Target, a DNA-binding domain protein from unclassified Caudoviricetes: MFFIIHGAIVYLIETKRDLEMNIGKSISVACAMRTKTRGELAECLGVNKQTVSNWSQGHTSPKPFQMELIAAFFGMKTSEFIALGEDE

Starting nanobody (VHH), numbered sequentially along the chain: QVQLVETGGGSVQAGDSLTLSCAASERIDGFALMGWYRQVPGKEREPVAALLSAEDSANYADSVEGRFTISRDNAKNTMYLRMSSLKPEDTAVYYCAALRISRSGRTSMYWGQGTQVTVSS

All structures and binding effects described here were predicted by computation, and none was measured in a laboratory.

## Variant 1: L33W, A50S, L99I

With L33W, A50S and L99I, the binder was predicted to bind more loosely than the starting design, which remained the reference. Originally, Leu33 in CDR1 had packed on the target's Leu69 and Ala72, Ala50 in CDR2 on Phe65, and Leu99 in CDR3 on Ala72 and Phe73. The variant could not be placed reliably on the target. Added bulk, polarity or branching may each have disturbed this hydrophobic patch.

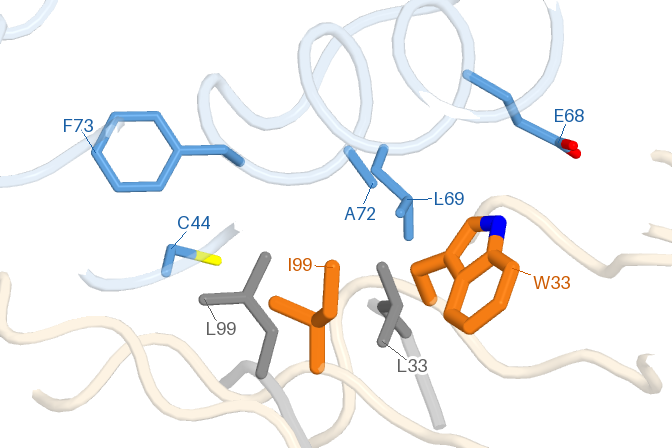
L99I and L33W near the target's Cys44, Leu69, Ala72 and Phe73, with old side chains in gray, new ones in orange and target residues in blue. In every panel, a dashed line is a polar contact in that particular model; the text goes by what most predictions agree on, which may be fewer bonds.

## Variant 2: A54L, R100E, T107V

After A54L, R100E and T107V, predicted affinity was roughly maintained, and the reference was kept. In CDR2, Ala54 had only grazed the target's Lys77, whereas Leu54 packed on Gly75 and Met76. In CDR3, neither arginine nor glutamate at position 100 made a lasting contact. Val107 retained threonine's packing on the target's Phe73 and added Lys36, but lacked its hydroxyl. Gains and losses could have cancelled.

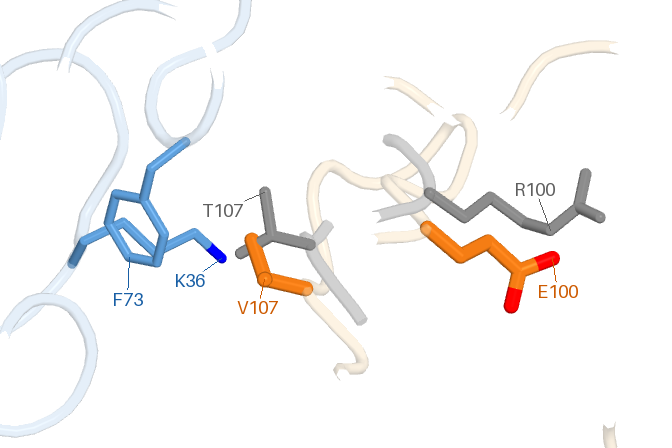
T107V and R100E, shown with the target's Lys36 and Phe73.

## Variant 3: A54L

The A54L single mutant was expected to bind more avidly than the reference, and it became the new reference. Leucine again reached the target's Gly75 and Met76, probably burying surface that alanine was too short to cover, although the binder's Leu99 lost its contact with Ala72. The result suggested that R100E, T107V or both had offset this benefit in variant 2.

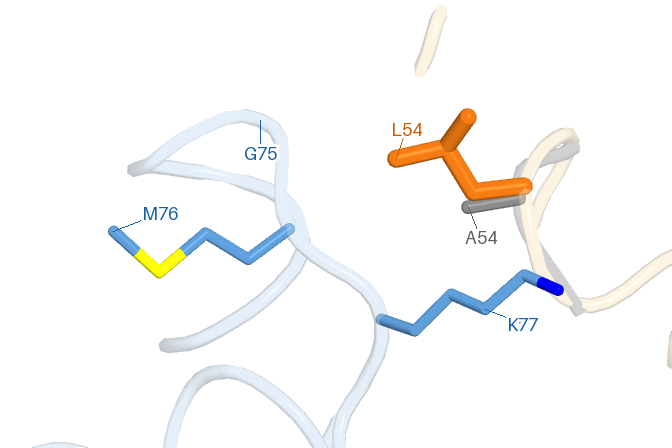
A54L beside the target's Gly75, Met76 and Lys77.

## Variant 4: N59S

N59S was flagged as a predicted affinity gain and was carried forward. Asn59 in CDR2 had packed on the target's Phe65 and Glu68 and hydrogen-bonded to Glu68. Serine kept that bond and the Phe65 contact but no longer packed against the glutamate. A small hydroxyl side chain may have satisfied the carboxylate without crowding it.

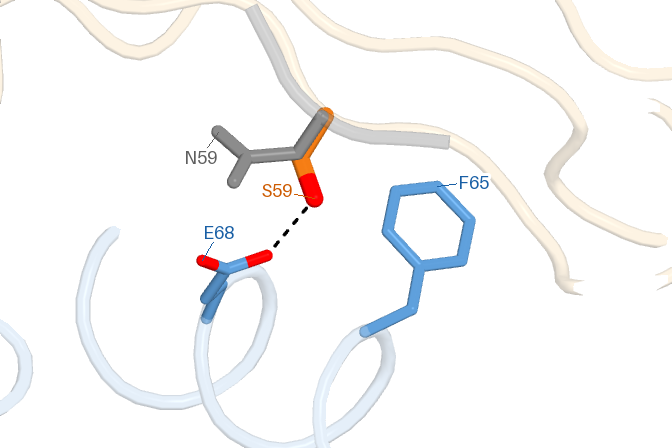
N59S with the target's Phe65 and Glu68.

## Variant 5: L54S

The L54S variant's affinity was estimated to be lower than that of the reference, so leucine stayed. Ser54 still touched the target's Met76 and formed a hydrogen bond to its backbone, but gave up leucine's packing on Gly75. With both alanine and serine faring worse than leucine, nonpolar coverage appeared to matter more here than an added polar bond.

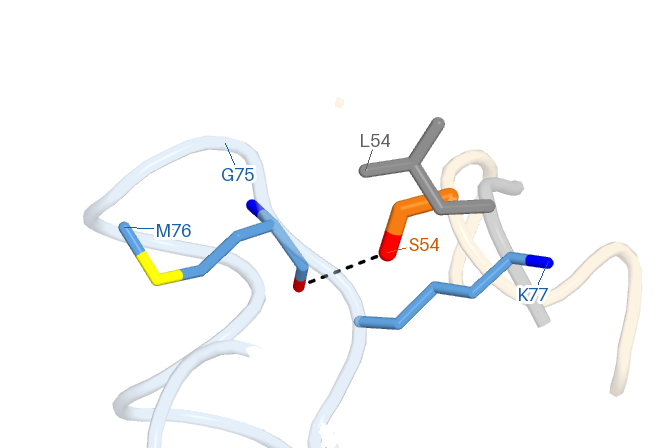
L54S next to the target's Gly75, Met76 and Lys77.

## Variant 6: D56G

With D56G, the binder was predicted to bind much like the reference, and the mutation was not adopted. Neither aspartate nor glycine at this CDR2 position was in steady contact with the target, which probably explained why removing a charge and a side chain made so little difference.

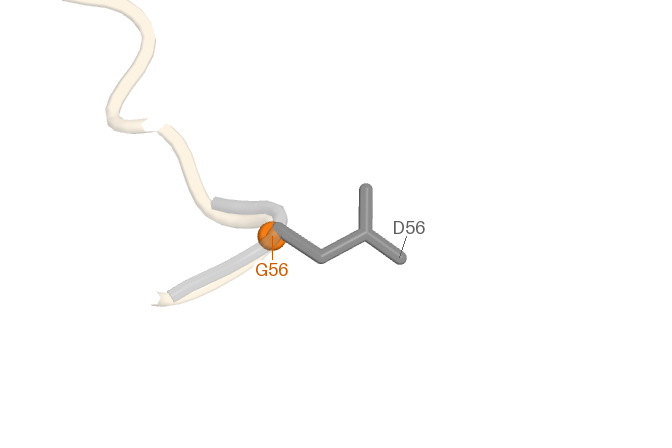
D56G, with no target residue close enough to be drawn.

## Variant 7: S59H

Following S59H, predicted affinity decreased relative to the reference, which kept its serine. Histidine preserved the packing on the target's Phe65 and the hydrogen bond to Glu68, and it also packed against Glu68, as asparagine had. Both larger residues fared worse than serine, suggesting that this extra contact reflected crowding.

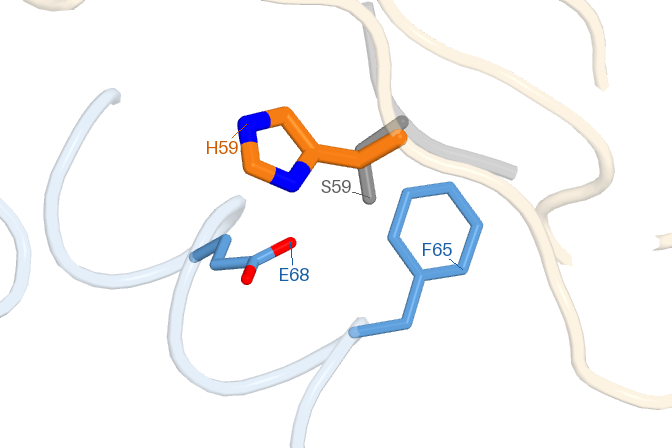
S59H against the target's Phe65 and Glu68.

## Variant 8: R100E, I101L, M109L

The R100E, I101L, M109L mutant was expected to bind far more avidly than the reference and replaced it. All three mutations lay in CDR3. Position 100 still had no steady contact, and Leu101 brushed only the target's Gly75, where isoleucine had brushed Ala72 through Gly75. Leu109 packed on the target's Glu43 as well as Cys44, which methionine had already touched.

The surrounding contacts shifted too. The binder's Tyr37 and Leu99 gained packing on Cys44, and the backbone hydrogen bond of its Gly105 moved from the target's Lys36 to Arg34. The binder's Glu44 lost its bond to the Asn48 backbone, and Ala50 drew back from Phe65. A closer fit around Cys44 was a plausible explanation, but no single mutation could be credited.

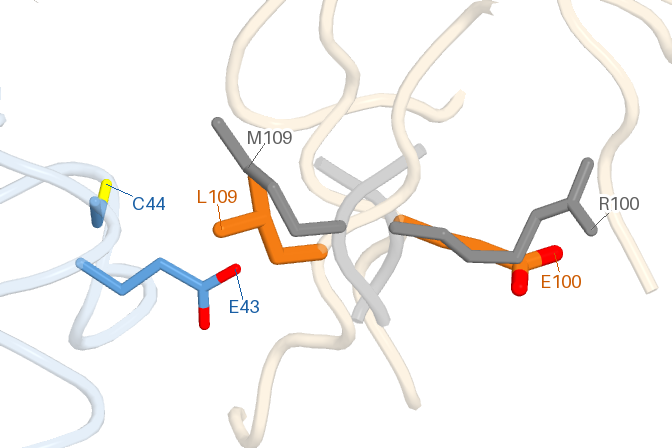
M109L and R100E, shown with the target's Glu43 and Cys44.

## Variant 9: L33F

L33F was flagged as a large predicted affinity loss and was dropped. Leu33 had rested on the target's Ala72, while phenylalanine packed on Cys44 and Leu69 instead. The binder's framework Glu44 and Ala50 regained earlier contacts, but its Leu99 left Ala72, and Gly105 and Arg106 lost contacts with the target's Arg34. The ring may have been too bulky to let CDR3 sit as before.

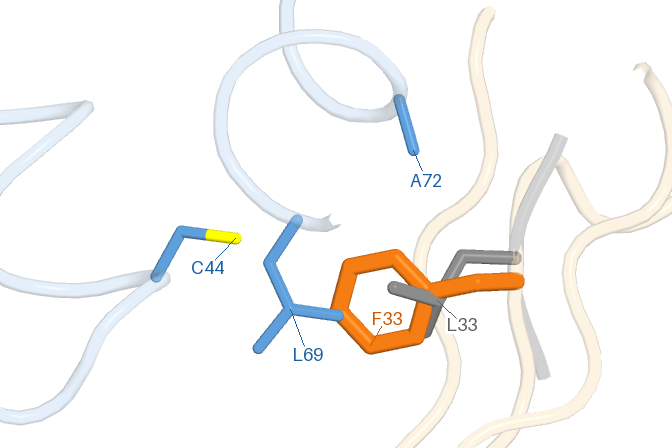
L33F among the target's Cys44, Leu69 and Ala72.

## Variant 10: T107A

The T107A variant's affinity was estimated to be far below that of the reference, and threonine was retained. In the reference, Thr107 packed on the target's Phe73, hydrogen-bonded to its backbone and made a main-chain bond to Lys36. Alanine kept only the packing. The binder's Leu99 also lost Cys44 and Ala72, and Gly105 switched from Arg34 back to Lys36. The hydroxyl seemed to anchor the loop, which would also fit the lack of improvement in variant 2, where valine stood here.

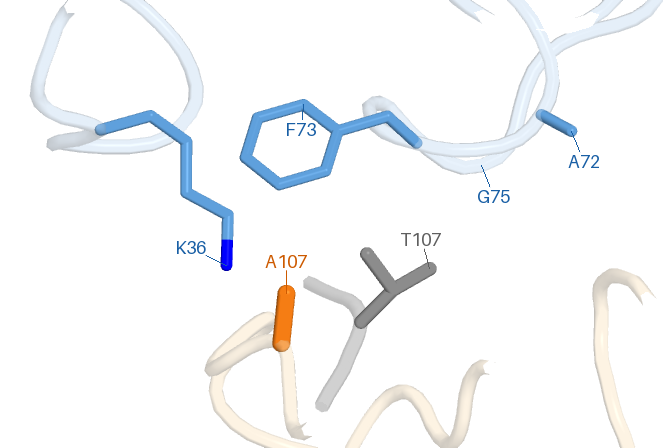
T107A with the target's Lys36, Ala72, Phe73 and Gly75.

## Variant 11: L99Q, G105F, L109F

With L99Q, G105F and L109F, the binder was predicted to bind far more loosely, and the reference was unchanged. Gln99 touched the target's Phe73 and bonded to its backbone but lost leucine's packing on Cys44 and Ala72. Phe105 packed on Thr35 in place of glycine's backbone bond to Arg34, and Phe109 kept Cys44 but not Glu43. The binder's Thr107 and Trp111 also lost their hydrogen bonds to Phe73 and Glu43, respectively. CDR3 appeared to fit less well overall, though the blame could not be divided.

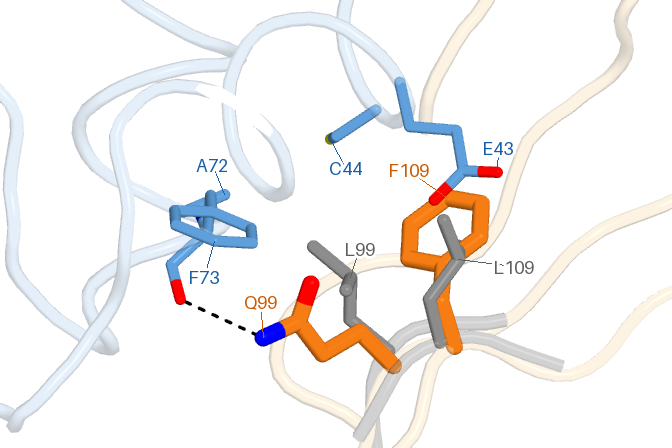
L99Q and L109F near the target's Glu43, Cys44, Ala72 and Phe73.

## Variant 12: A50P, S59N, L99G

After A50P, S59N and L99G, predicted affinity fell sharply, and none was kept. No trustworthy binding pose emerged. In the reference, Ala50 lay lightly against the target's Phe65 and Leu69, Ser59 bonded to Glu68, and Leu99 spanned Cys44, Ala72 and Phe73. Asparagine had already fared worse than serine, glycine removed a central hydrophobic side chain, and proline could have distorted its strand, so any of them might have contributed.

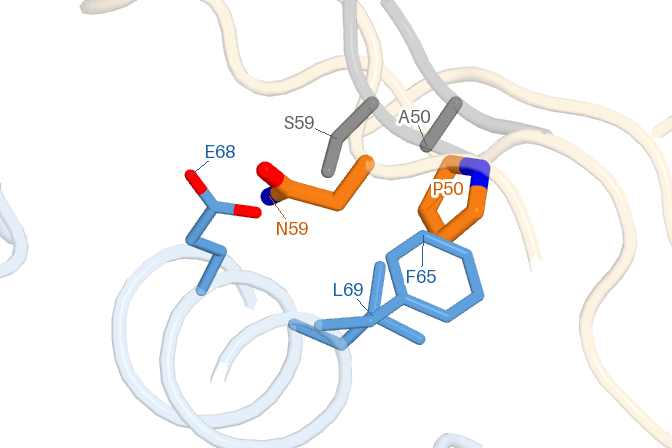
S59N and A50P near the target's Phe65, Glu68 and Leu69, with the variant laid onto the earlier design's pose.

## Variant 13: G105Q

The G105Q mutant was expected to bind less avidly than the reference and was set aside. Glutamine hydrogen-bonded to the target's Thr35 and, through its backbone, to Lys36, replacing glycine's bond to Arg34. The binder's Leu33 gained Leu69, but Tyr37 and Leu99 both came off Cys44, and Leu99 off Ala72. Glycine may have allowed a loop shape that preserved this packing.

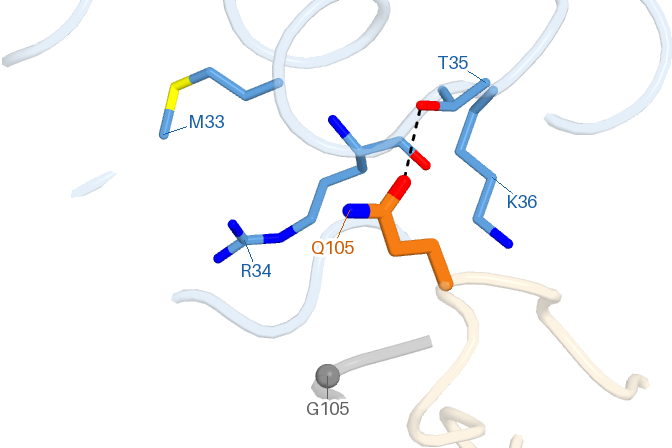
G105Q beside the target's Met33, Arg34, Thr35 and Lys36, with the old binder laid onto the new pose.

## Variant 14: L109V

L109V was flagged as a large predicted drop in affinity, so leucine remained. The shorter valine touched the target's Cys44 but no longer reached Glu43. The binder's Tyr37 shifted its packing from Cys44 to Leu45, its Pro47 lost Leu45, and Gly105 lost the bond to Arg34. New contacts with the target's Leu69 and Val47 apparently did not compensate. Hydrophobicity alone seemed insufficient without leucine's shape.

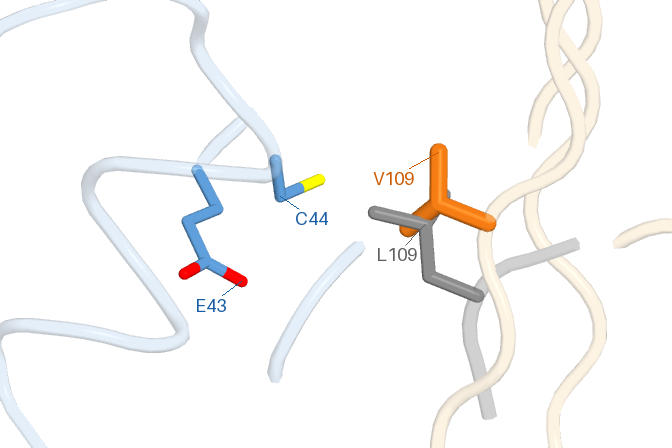
L109V with the target's Glu43 and Cys44.

## Variant 15: A32P, A50R, L52F

The affinity of the A32P, A50R, L52F variant was estimated to be much lower than that of the reference, which stood. In the reference, Ala32 in CDR1 just touched the target's Ala72, Ala50 skimmed Phe65 and Leu69, and Leu52 in CDR2 packed on Glu68. The variant's position on the target was too uncertain to assign contacts. A long, charged arginine facing hydrophobic residues was one plausible cause, but the proline and phenylalanine could not be excluded.

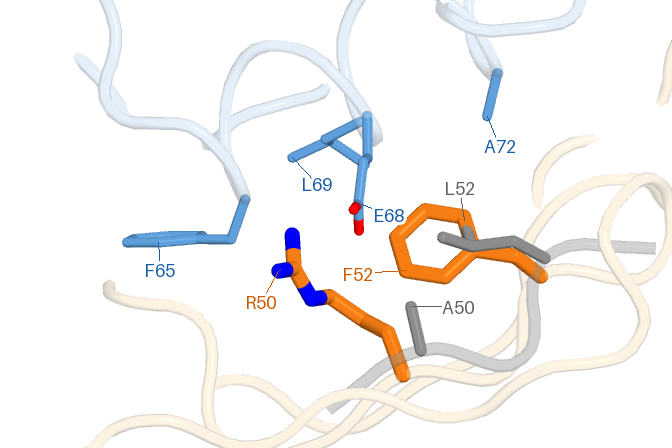
L52F and A50R near the target's Phe65, Glu68, Leu69 and Ala72.

## Variant 16: L109R

With L109R, the binder was predicted to bind much more loosely than the reference, and the mutation was discarded. Arginine packed on the target's Cys44 and bonded to its backbone, but lost the Glu43 contact and formed no salt bridge with it. As with valine, the binder's Tyr37, Pro47 and Gly105 lost contacts with Cys44, Leu45 and Arg34, respectively, while its Glu44 regained bonds to Asn48. A nearby acidic residue was apparently not enough to make a positive charge suit this site.

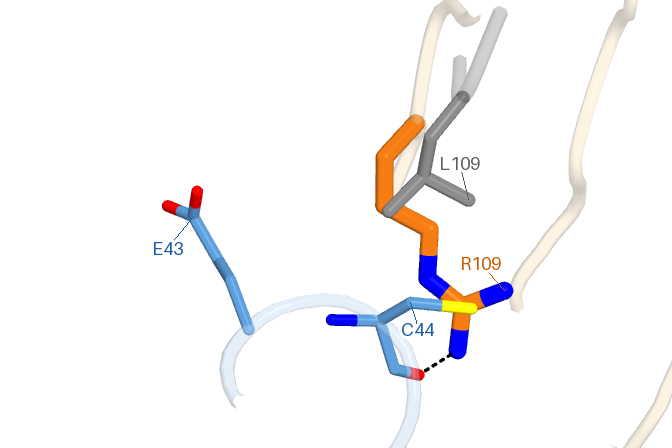
L109R beside the target's Glu43 and Cys44.

## Variant 17: S59F

Following S59F, predicted affinity decreased steeply, and the reference was retained. Phenylalanine packed on the target's Phe65 and Glu68 but could not supply serine's hydrogen bond to the glutamate. Farther away, the binder's Leu99 lost Cys44 and its Arg106 stopped packing on Arg34. Combining bulk with a missing polar partner may explain why the drop exceeded that for histidine.

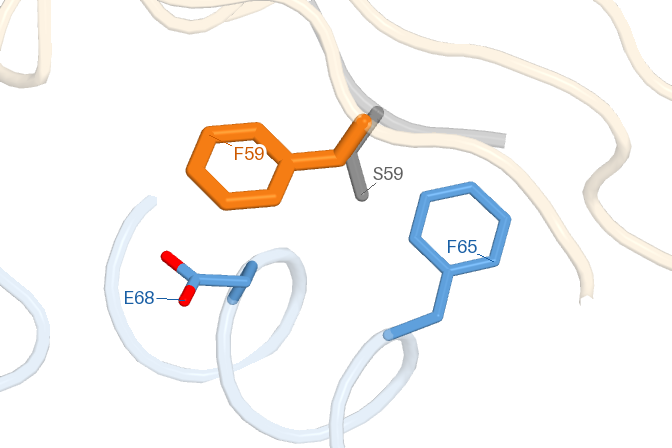
S59F against the target's Phe65 and Glu68.

## Final design and target preferences

The best design was variant 8, carrying A54L, N59S, R100E, I101L and M109L. It had a confidently modelled interface and was predicted to bind far better than the starting design.

Final sequence: QVQLVETGGGSVQAGDSLTLSCAASERIDGFALMGWYRQVPGKEREPVAALLSLEDSASYADSVEGRFTISRDNAKNTMYLRMSSLKPEDTAVYYCAALELSRSGRTSLYWGQGTQVTVSS

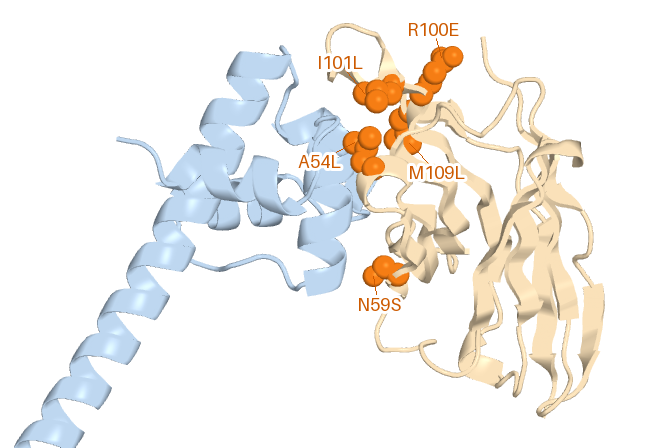
The whole final complex, with the target in pale blue, the binder in pale orange and side chains that differ from the start as orange spheres.

The predictions favored aliphatic side chains of moderate size over the target's helical surface. Binder Leu99 covered Cys44, Ala72 and Phe73, Leu33 sat on Ala72, and Leu109 lay across Glu43 and Cys44. Leu54 extended this coverage to the loop residues Gly75 and Met76. The framework also contributed, with Tyr37 on the target's Cys44, Pro47 on Leu45, Phe65 and Leu69, and Trp111 bonded to Glu43, although these positions were never varied.

For polar contacts, the predictions favored small residues: serine at binder position 59 for Glu68, threonine at 107 for the Phe73 backbone, and glycine at 105 for a main-chain bond to Arg34. They disfavored phenylalanine at 33, larger residues at 59, alanine or serine at 54, alanine at 107, and valine or arginine at 109. New hydrogen bonds at 54, 105 and 109 did not improve predicted binding when they came at the expense of hydrophobic packing.